Biochemist: The target is an ArsR family transcriptional regulator from Aminobacter, possibly just one domain of it: MSEIHDAMFRALSDPTRRGLFERLCREGDTTVVGLLSGAGVSQPVVSRHLKVLKSAGLVRDRHEGRYTYYSAERAALRTLVDWTSEMSGFWNDRFDDLDNLLRRMDQ

The starting binder is a nanobody, numbered sequentially along its chain: QVQLVESGGGLVQPGGSLRLSCAASRSISDSLLAGWYRQAPGKERESVASHFLVAFMMYADSVKGRFTISRDNAKNTVYLQMNSLKPEDTAVYYCTTLDMSRMEASWGQGTQVTVSS

The two are predicted to dock like this:
């Protein structure tokens, strides 16, 4: 298995990081402050988790003015989906919710 | 490898409900995916419902609104609540989990669901 898969899985082994990644997949571009609602941790902790996610290739940041926005990497989500399909052997059919998510990330 | 045992299948009339359980031999809290697929005789297997990441649930079109996947990490169990059952839901239902740390899929032996008058 590639080093990239290992880094992604290690980054997603933390429940807070899984939740942050999922929110970015659903909600798109969001600031650190925007992610604090429902995170259950402080802003510095959210920022640290986002850096770990970024280092693993799961999210990217974008600076616009004085704000930093985070978004999920579509390619990373596709990699996770492809891997789950190969390993589980049952994900041959499209799921509407996942198809919708991937299409929204193309926007 | 995690051992998975499905239960809760049976014979039910159209419009009825069943709750399937999938008991895991060890913790599933770190599973990237927990899901259900089904296979009817002479047909290819199809994905039914998945619990992905934390709270991302995905359903096949044919079951959306009728089936609900959930899991209880304290009991190491994945559930499939099946409501408004139809004869076309008749199949053997299998659960699967995908362990992130071991990068392994685990697979149950299945439980029969029969929907018939």
């Amino acid at each position: 298995m590639s080093e990239i898969h290992d880094a992604m899985f290690r980054a997603l082994s933390d429940p807070t990081r899984r939740g942050l990644f999922e929110r970015l997949c659903r909600e798109g571009d969001t600031t650190v402050v925007g992610l604090l609602s429902g995170a259950g941790v402080s802003q510095p902790v959210v920022s640290r988790h986002l850096k770990v996610l970024k280092s693993a290739g799961l999210v990217r940041d974008r600076h616009e003015g004085r704000y930093t926005y985070y978004s999920a990497e579509r390619a990373a989500l596709r990699t996770l989906v492809d891997w789950t399909s190969e390993m589980s052997g049952f994900w041959n059919d499209r799921f509407d919710d996942l198809d919708n998510l991937l299409r929204r990330m193309d926007q | 490898q995690v051992q998975l045992v499905e239960s809760g299948g049976g014979l039910v009339q159209p419009g009825g409900s069943l709750r399937l359980s999938c008991a895991a031999s060890r913790s599933i809290s770190d599973s990237l995916l927990a899901g259900w697929y089904r296979q009817a005789p002479g047909k290819e297997r199809e994905s039914v419902a998945s619990h992905f990441l934390v709270a991302f649930m995905m359903y096949a079109d044919s079951v959306k609104g009728r089936f609900t996947i959930s899991r209880d990490n304290a009991k190491n169990t994945v559930y499939l609540q099946m409501n408004s059952l139809k004869p076309e839901d008749t199949a053997v239902y299998y659960c699967t989990t995908l362990d992130m740390s071991r990068m392994e899929a685990s697979w149950g032996q299945g439980t029969q669901v029969t929907v018939s008058s």

How does it sit?

Structural biologist: Mostly against helices. The backbone of its CDR2 hydrogen-bonds to target Glu22 and Arg26, CDR1 reaches target Arg18, and hydrophobic side chains cover target Phe9, Trp83, Met87, Phe90 and Trp91. Every structure and binding change here is computed, not measured.

Biochemist: The first design combines S29E, V54Q and M58V. Binder Ser29 and Val54 make backbone hydrogen bonds to target Arg18 and Glu22, respectively, and binder Met58 lies against target Trp91, Phe95 and Leu98. Is binding unchanged?

Structural biologist: No, predicted binding goes down, with no reliable pose. Shortening Met58 may uncover hydrophobic surface, but any of the three could be responsible.

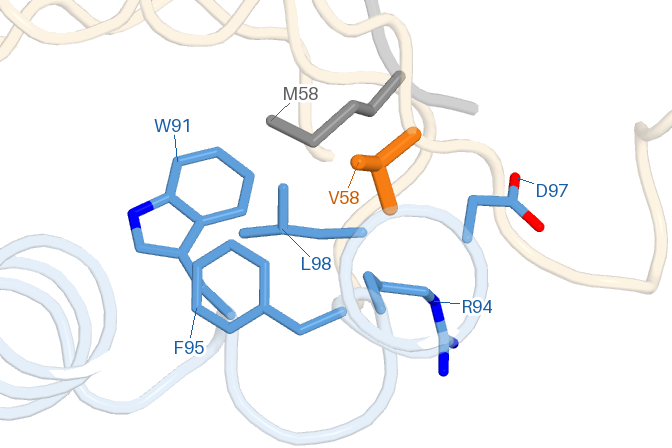
M58V near target Trp91, Phe95 and Leu98, with the old side chain gray, the new one orange and target residues blue. Only one of the repeated predictions is pictured each time, with dashes for its possible hydrogen bonds; the text follows the consensus of the predictions, so the two can differ.

Biochemist: Binder Phe52 touches target Leu77. What happens with F52H?

Structural biologist: Predicted binding falls, and the placement is uncertain. Histidine is probably too polar for that greasy patch.

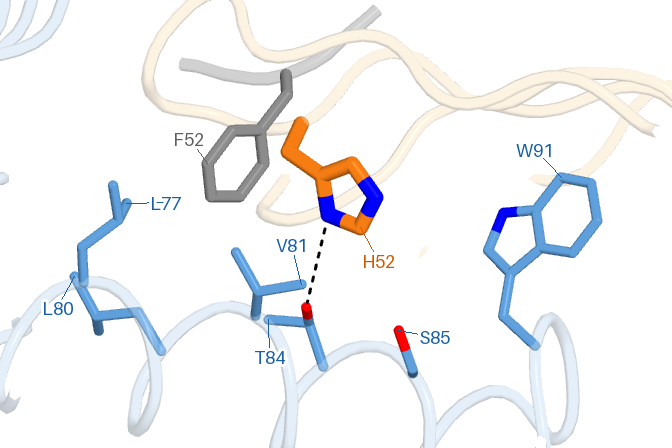
F52H near target Leu77, Leu80 and Val81.

Biochemist: The backbone of binder Ala55 hydrogen-bonds to target Glu22 and Arg26. Does A55R push affinity up or down?

Structural biologist: Down, in the prediction, with no trustworthy pose. A long, positive side chain might crowd or repel target Arg26.

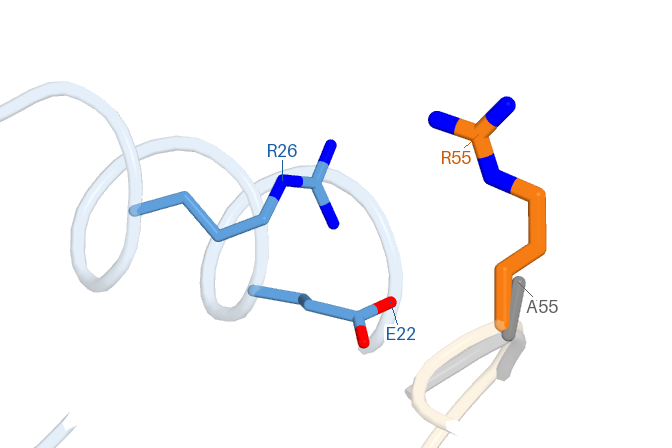
A55R near target Glu22 and Arg26.

Biochemist: Binder Leu32 rests on target Trp83, while binder Ser50 grazes target Phe90 and Phe95. Do L32I and S50H leave binding unchanged?

Structural biologist: No, computed binding drops. Without a dependable pose, I can't separate isoleucine's different branching from histidine's added bulk.

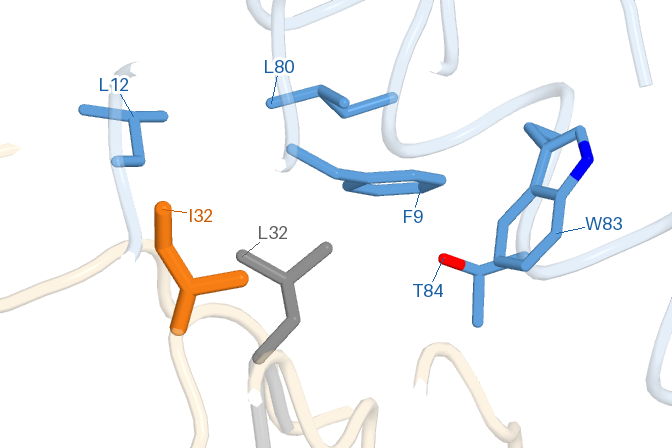
L32I near target Phe9, Leu80 and Trp83.

Biochemist: Binder Ala105, in CDR3, touches target Met87. What happens with A105F?

Structural biologist: Predicted binding goes up, and this becomes the working design. The ring spans target Thr84, Met87 and Ser88, probably burying helix surface that a methyl group cannot reach.

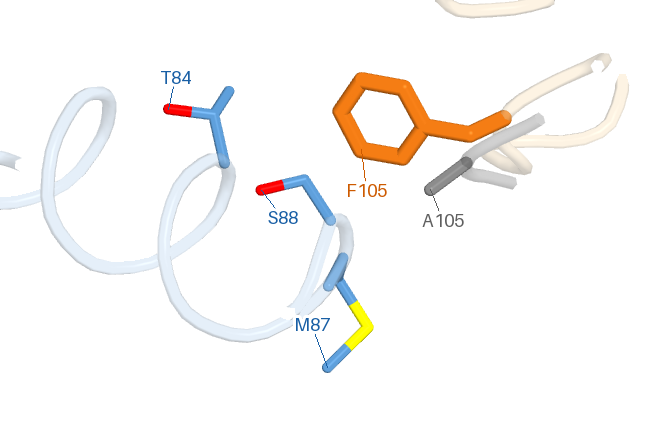
A105F near target Thr84, Met87 and Ser88.

Biochemist: Binder Asp30 makes a backbone hydrogen bond to target Arg18, which binder Ser31 only brushes. D30E with S31I: up or down?

Structural biologist: Sharply down, by prediction, and no clear pose emerges. The charge is preserved, so added bulk or altered loop shape may be the cause.

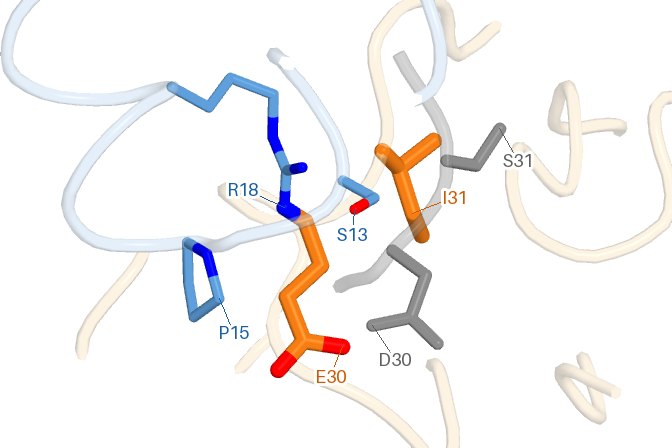
D30E and S31I near target Ser13, Pro15 and Arg18.

Biochemist: Next come S50Y, L53N and F105L. Binder Ser50 skims target Trp91, binder Leu53 lies against target Phe21 and Glu22, and binder Phe105 covers target Thr84, Met87 and Ser88. Is binding unchanged?

Structural biologist: No, modelled binding declines, and the docking is unresolved. Lost hydrophobic contact at 53 or 105 is plausible, as is crowding at 50.

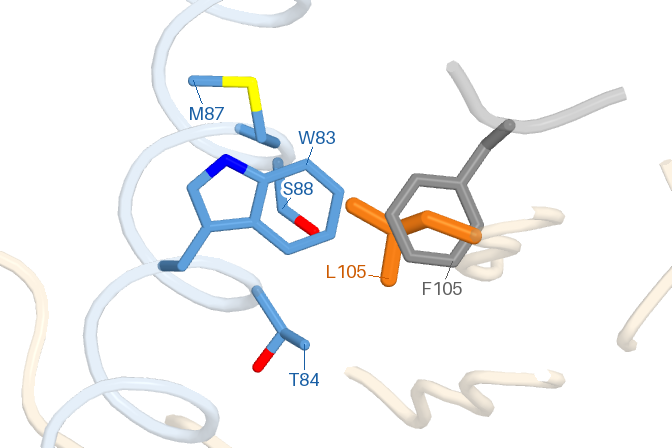
F105L near target Trp83, Thr84, Met87 and Ser88.

Biochemist: Binder Leu33 touches target Thr84 and Trp91. Binder Phe56 meets target Glu22, Asp97, Leu98 and Leu101, and binder Tyr59 hardly reaches target Phe95. What happens with L33F, F56I and Y59W?

Structural biologist: Predicted binding rises, and all three enter the working design. Phe33 sits on target Thr84 and Phe90, Ile56 on target Glu22 and Leu98, and Trp59 just grazes target Arg94. Closer packing may explain it, though no mutation earns individual credit.

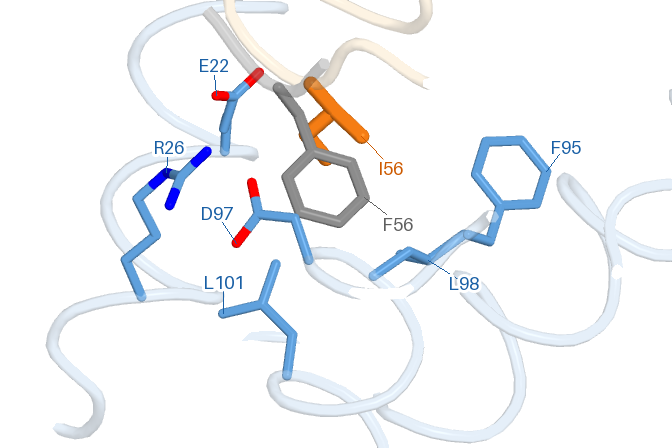
F56I near target Glu22, Asp97, Leu98 and Leu101.

Biochemist: Binder Phe105 now also contacts target Trp83. Which way does F105N push affinity?

Structural biologist: Far down, in the model, with no credible pose. A small polar amide probably cannot replace the ring's hydrophobic cover.

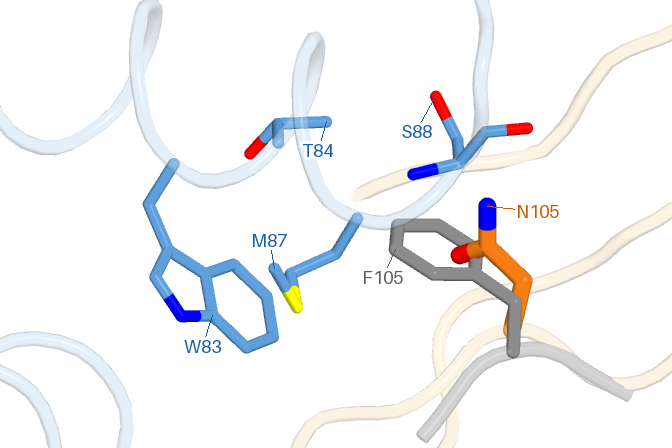
F105N laid onto the earlier design's pose, near target Trp83, Thr84, Met87 and Ser88.

Biochemist: Binder Ser31 still brushes target Arg18, and binder Phe52 now nestles against target Leu80, Val81 and Leu98. Do S31A and F52H leave binding unchanged?

Structural biologist: No, predicted binding falls steeply and the placement is unclear. F52H was unfavorable alone, making it the likelier cause, though S31A may contribute.

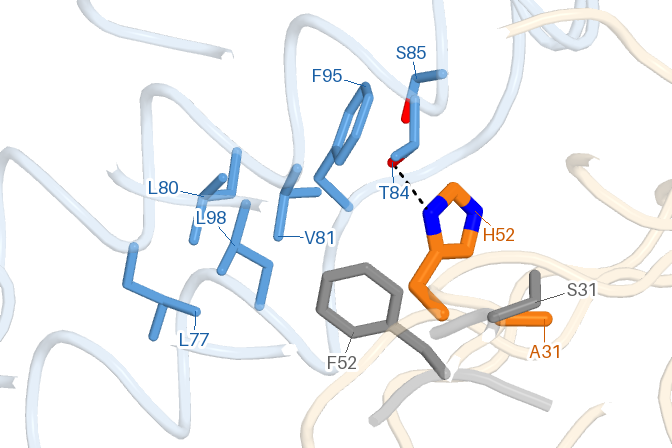
F52H, made together with S31A, near target Leu80, Val81 and Leu98.

Biochemist: Binder Phe33 sits on target Thr84 and Phe90. What happens with F33I?

Structural biologist: Computed binding drops a long way, without a settled pose. Leucine served here earlier, so isoleucine's branching next to the backbone may matter as well as the lost ring.

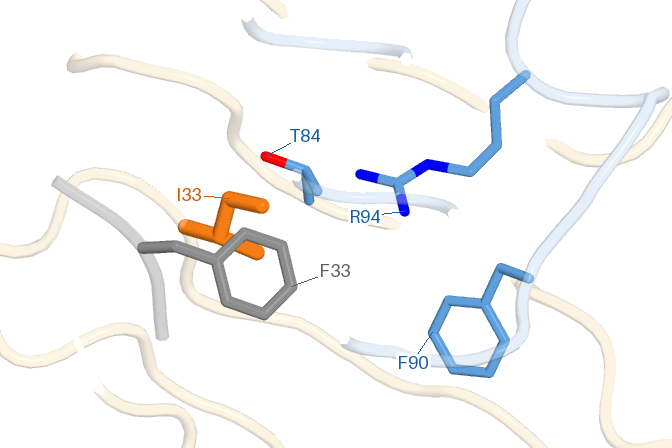
F33I near target Thr84 and Phe90.

Biochemist: Consider S31V, S50G and F105I. Binder Ser31 is at the edge of target Arg18, binder Ser50 touches target Phe90, and binder Phe105 spans target Trp83, Thr84, Met87 and Ser88. Up or down?

Structural biologist: Far down, by prediction, and the nanobody shifts. Val31 makes no stable contact, Gly50 skims target Trp91, and Ile105 keeps only target Ser88. Reduced packing could explain it, but the mutations can't be disentangled.

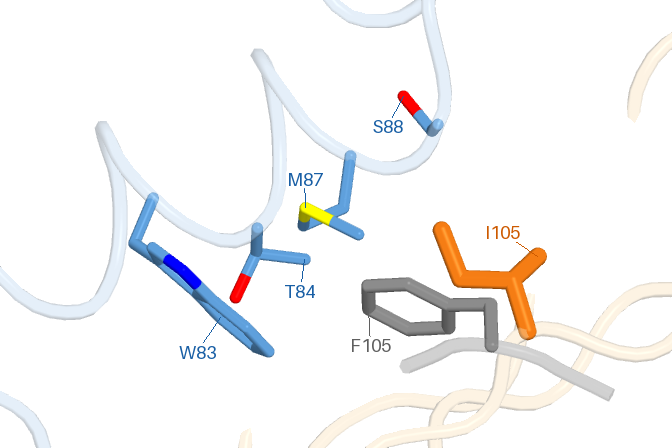
F105I near target Trp83, Thr84, Met87 and Ser88.

Biochemist: Binder Leu32 now contacts target Phe9 and Leu12, while binder Trp59 grazes target Arg94. Is binding unchanged with L32F and W59Y?

Structural biologist: No, predicted binding goes up, and both join the working design. Phe32 lies against target Phe9 and Leu80, whereas the restored Tyr59 has no lasting contact. That points toward better filling at 32, without isolating it.

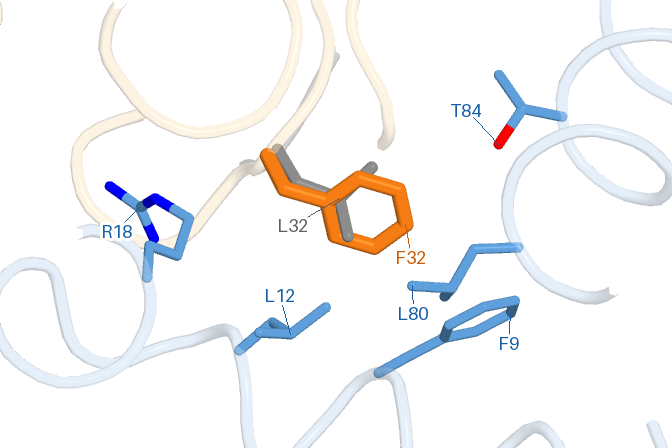
L32F near target Phe9, Leu12 and Leu80.

Biochemist: Binder Val54 rests on target Arg18 and bonds through its backbone to target Glu22. Binder Met57 brushes target Leu101, and binder Met58 touches target Leu98. What happens with V54L, M57T and M58K?

Structural biologist: Modelled binding falls heavily, with no convincing pose. Disturbing CDR2's shape or placing charge against a leucine could each contribute.

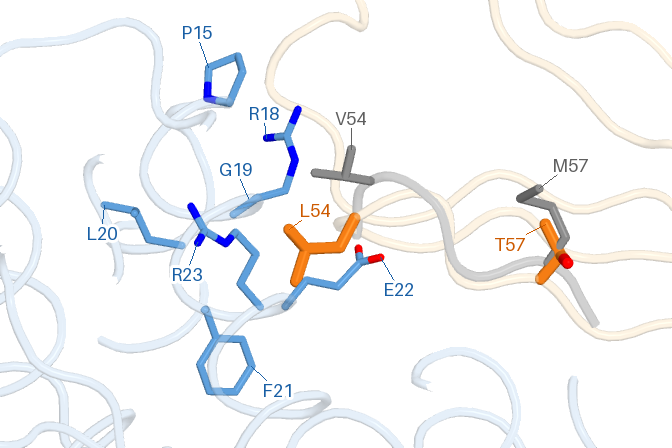
V54L and M57T laid onto the earlier design's pose, near target Arg18, Phe21 and Glu22.

Biochemist: And M58K alone, at that contact with target Leu98: up or down?

Structural biologist: Down, in the prediction. Lys58 leaves the leucine and barely reaches target Asn92 and Asp93, while binder Phe52 loses target Leu77 and Leu98. The charge probably favors water, loosening the nearby packing.

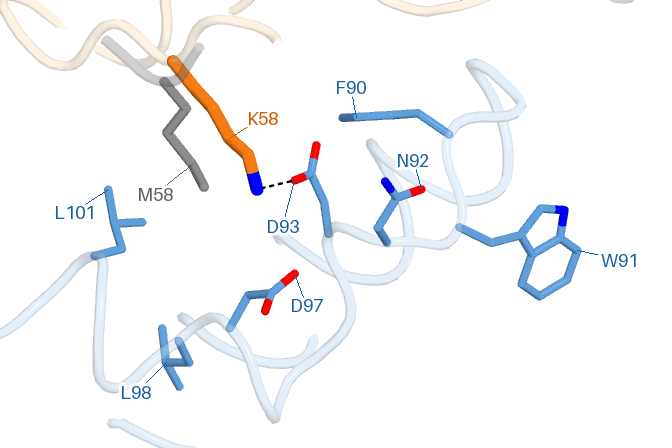
M58K near target Asn92, Asp93 and Leu98.

Biochemist: Binder Met103 touches target Met1 and Phe9. Does M103R leave binding unchanged?

Structural biologist: Yes, predicted binding is about the same, so the working design keeps methionine. Arg103 retains those contacts and forms a salt bridge with target Asp6, but repulsion from target Arg10 may cancel the benefit.

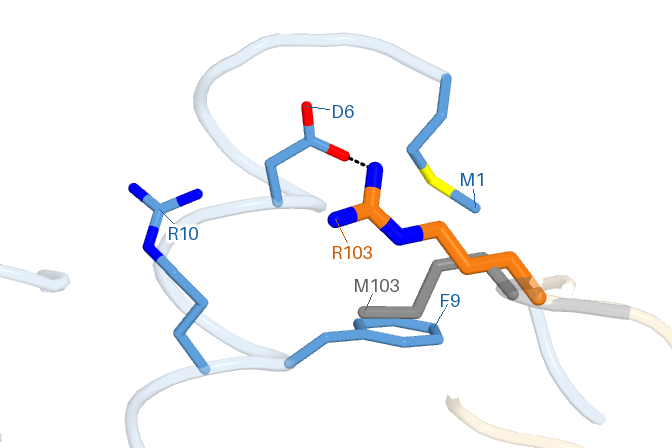
M103R near target Met1, Asp6, Phe9 and Arg10.

Biochemist: Binder Leu53 lies against target Phe21 and Glu22, with a backbone bond to target Arg18. Binder Ile56 meets target Glu22, Leu98 and Leu102. What happens with L53S and I56V?

Structural biologist: Predicted binding drops sharply, and the pose moves. Ser53 hydrogen-bonds to target Glu22 and, through backbone, Arg26, while Val56 touches target Leu101. The new polar contacts apparently don't repay the lost hydrophobic packing.

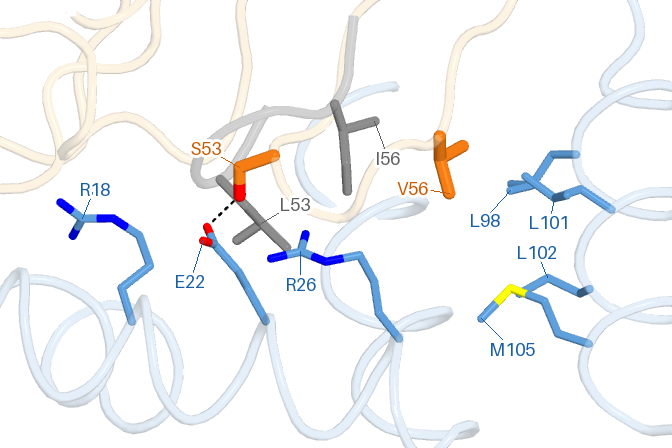
L53S and I56V near target Glu22, Arg26, Leu98 and Leu101.

Biochemist: The binder's own Leu98 rests on target Trp83. Which way does L98F push affinity?

Structural biologist: Down, by computation. The ring keeps target Trp83 and adds target Phe9, but binder Phe52 loses target Leu98. The extra bulk may displace packing elsewhere, though the contacts don't settle it.

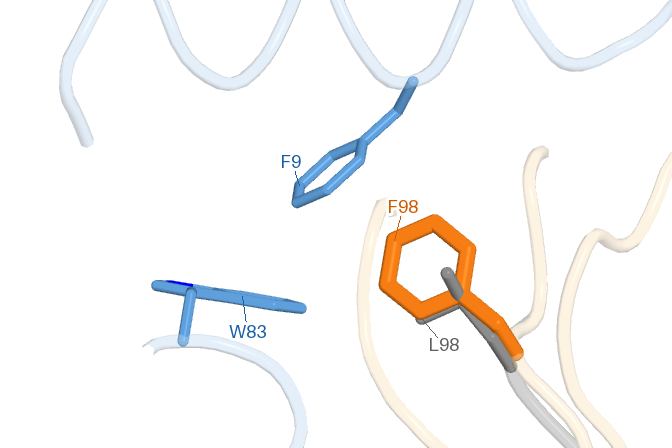
Binder L98F near target Phe9 and Trp83.

Biochemist: Binder Met58 touches target Leu98, and binder Met100 touches target Phe9. Do M58K and M100F leave binding unchanged?

Structural biologist: No, predicted binding falls steeply, with no reliable pose. The loss exceeds that of M58K alone, suggesting that a rigid ring at 100 adds a cost.

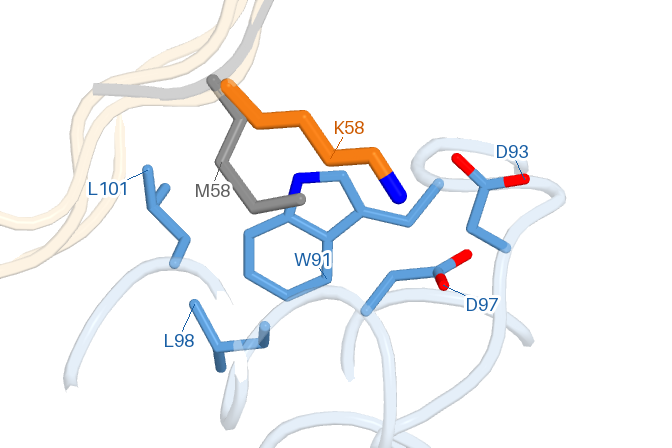
M58K laid onto the earlier design's pose, near target Trp91, Asp93 and Leu98.

Biochemist: Which design is best overall?

Structural biologist: The working design with L32F, L33F, F56I and A105F: QVQLVESGGGLVQPGGSLRLSCAASRSISDSFFAGWYRQAPGKERESVASHFLVAIMMYADSVKGRFTISRDNAKNTVYLQMNSLKPEDTAVYYCTTLDMSRMEFSWGQGTQVTVSS

Its predicted binding is far better than the starting design's, although the interface is modelled with only moderate confidence.

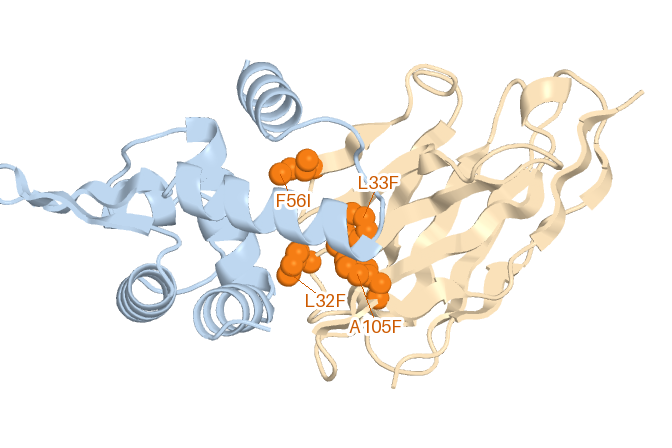
The final complex, with the target pale blue, the binder pale orange and side chains that differ from the start as orange spheres.

Biochemist: So what does this target want from a binder?

Structural biologist: The predictions favor well-fitted hydrophobic cover. The clearest cases are phenylalanines at binder position 105, over target Trp83, Thr84, Met87 and Ser88, at 33, against target Thr84, Phe90 and Trp91, and at 52, against target Leu77, Val81 and Leu98. Methionine suits 58, beside target Leu98, and leucine suits binder position 98, on target Trp83. Phenylalanine at 32, leucine at 53 and isoleucine at 56 also look favorable, though they were only varied alongside other mutations.

The predictions also favor preserving the backbone hydrogen bonds from CDR1 and CDR2 to target Arg18, Glu22 and Arg26. They disfavor polar or charged replacements at 52, 58 and 105, arginine at 55, isoleucine at 33, and rings at 98 and probably 100. Position 103 tolerates a positive charge, but its salt bridge brings no predicted gain.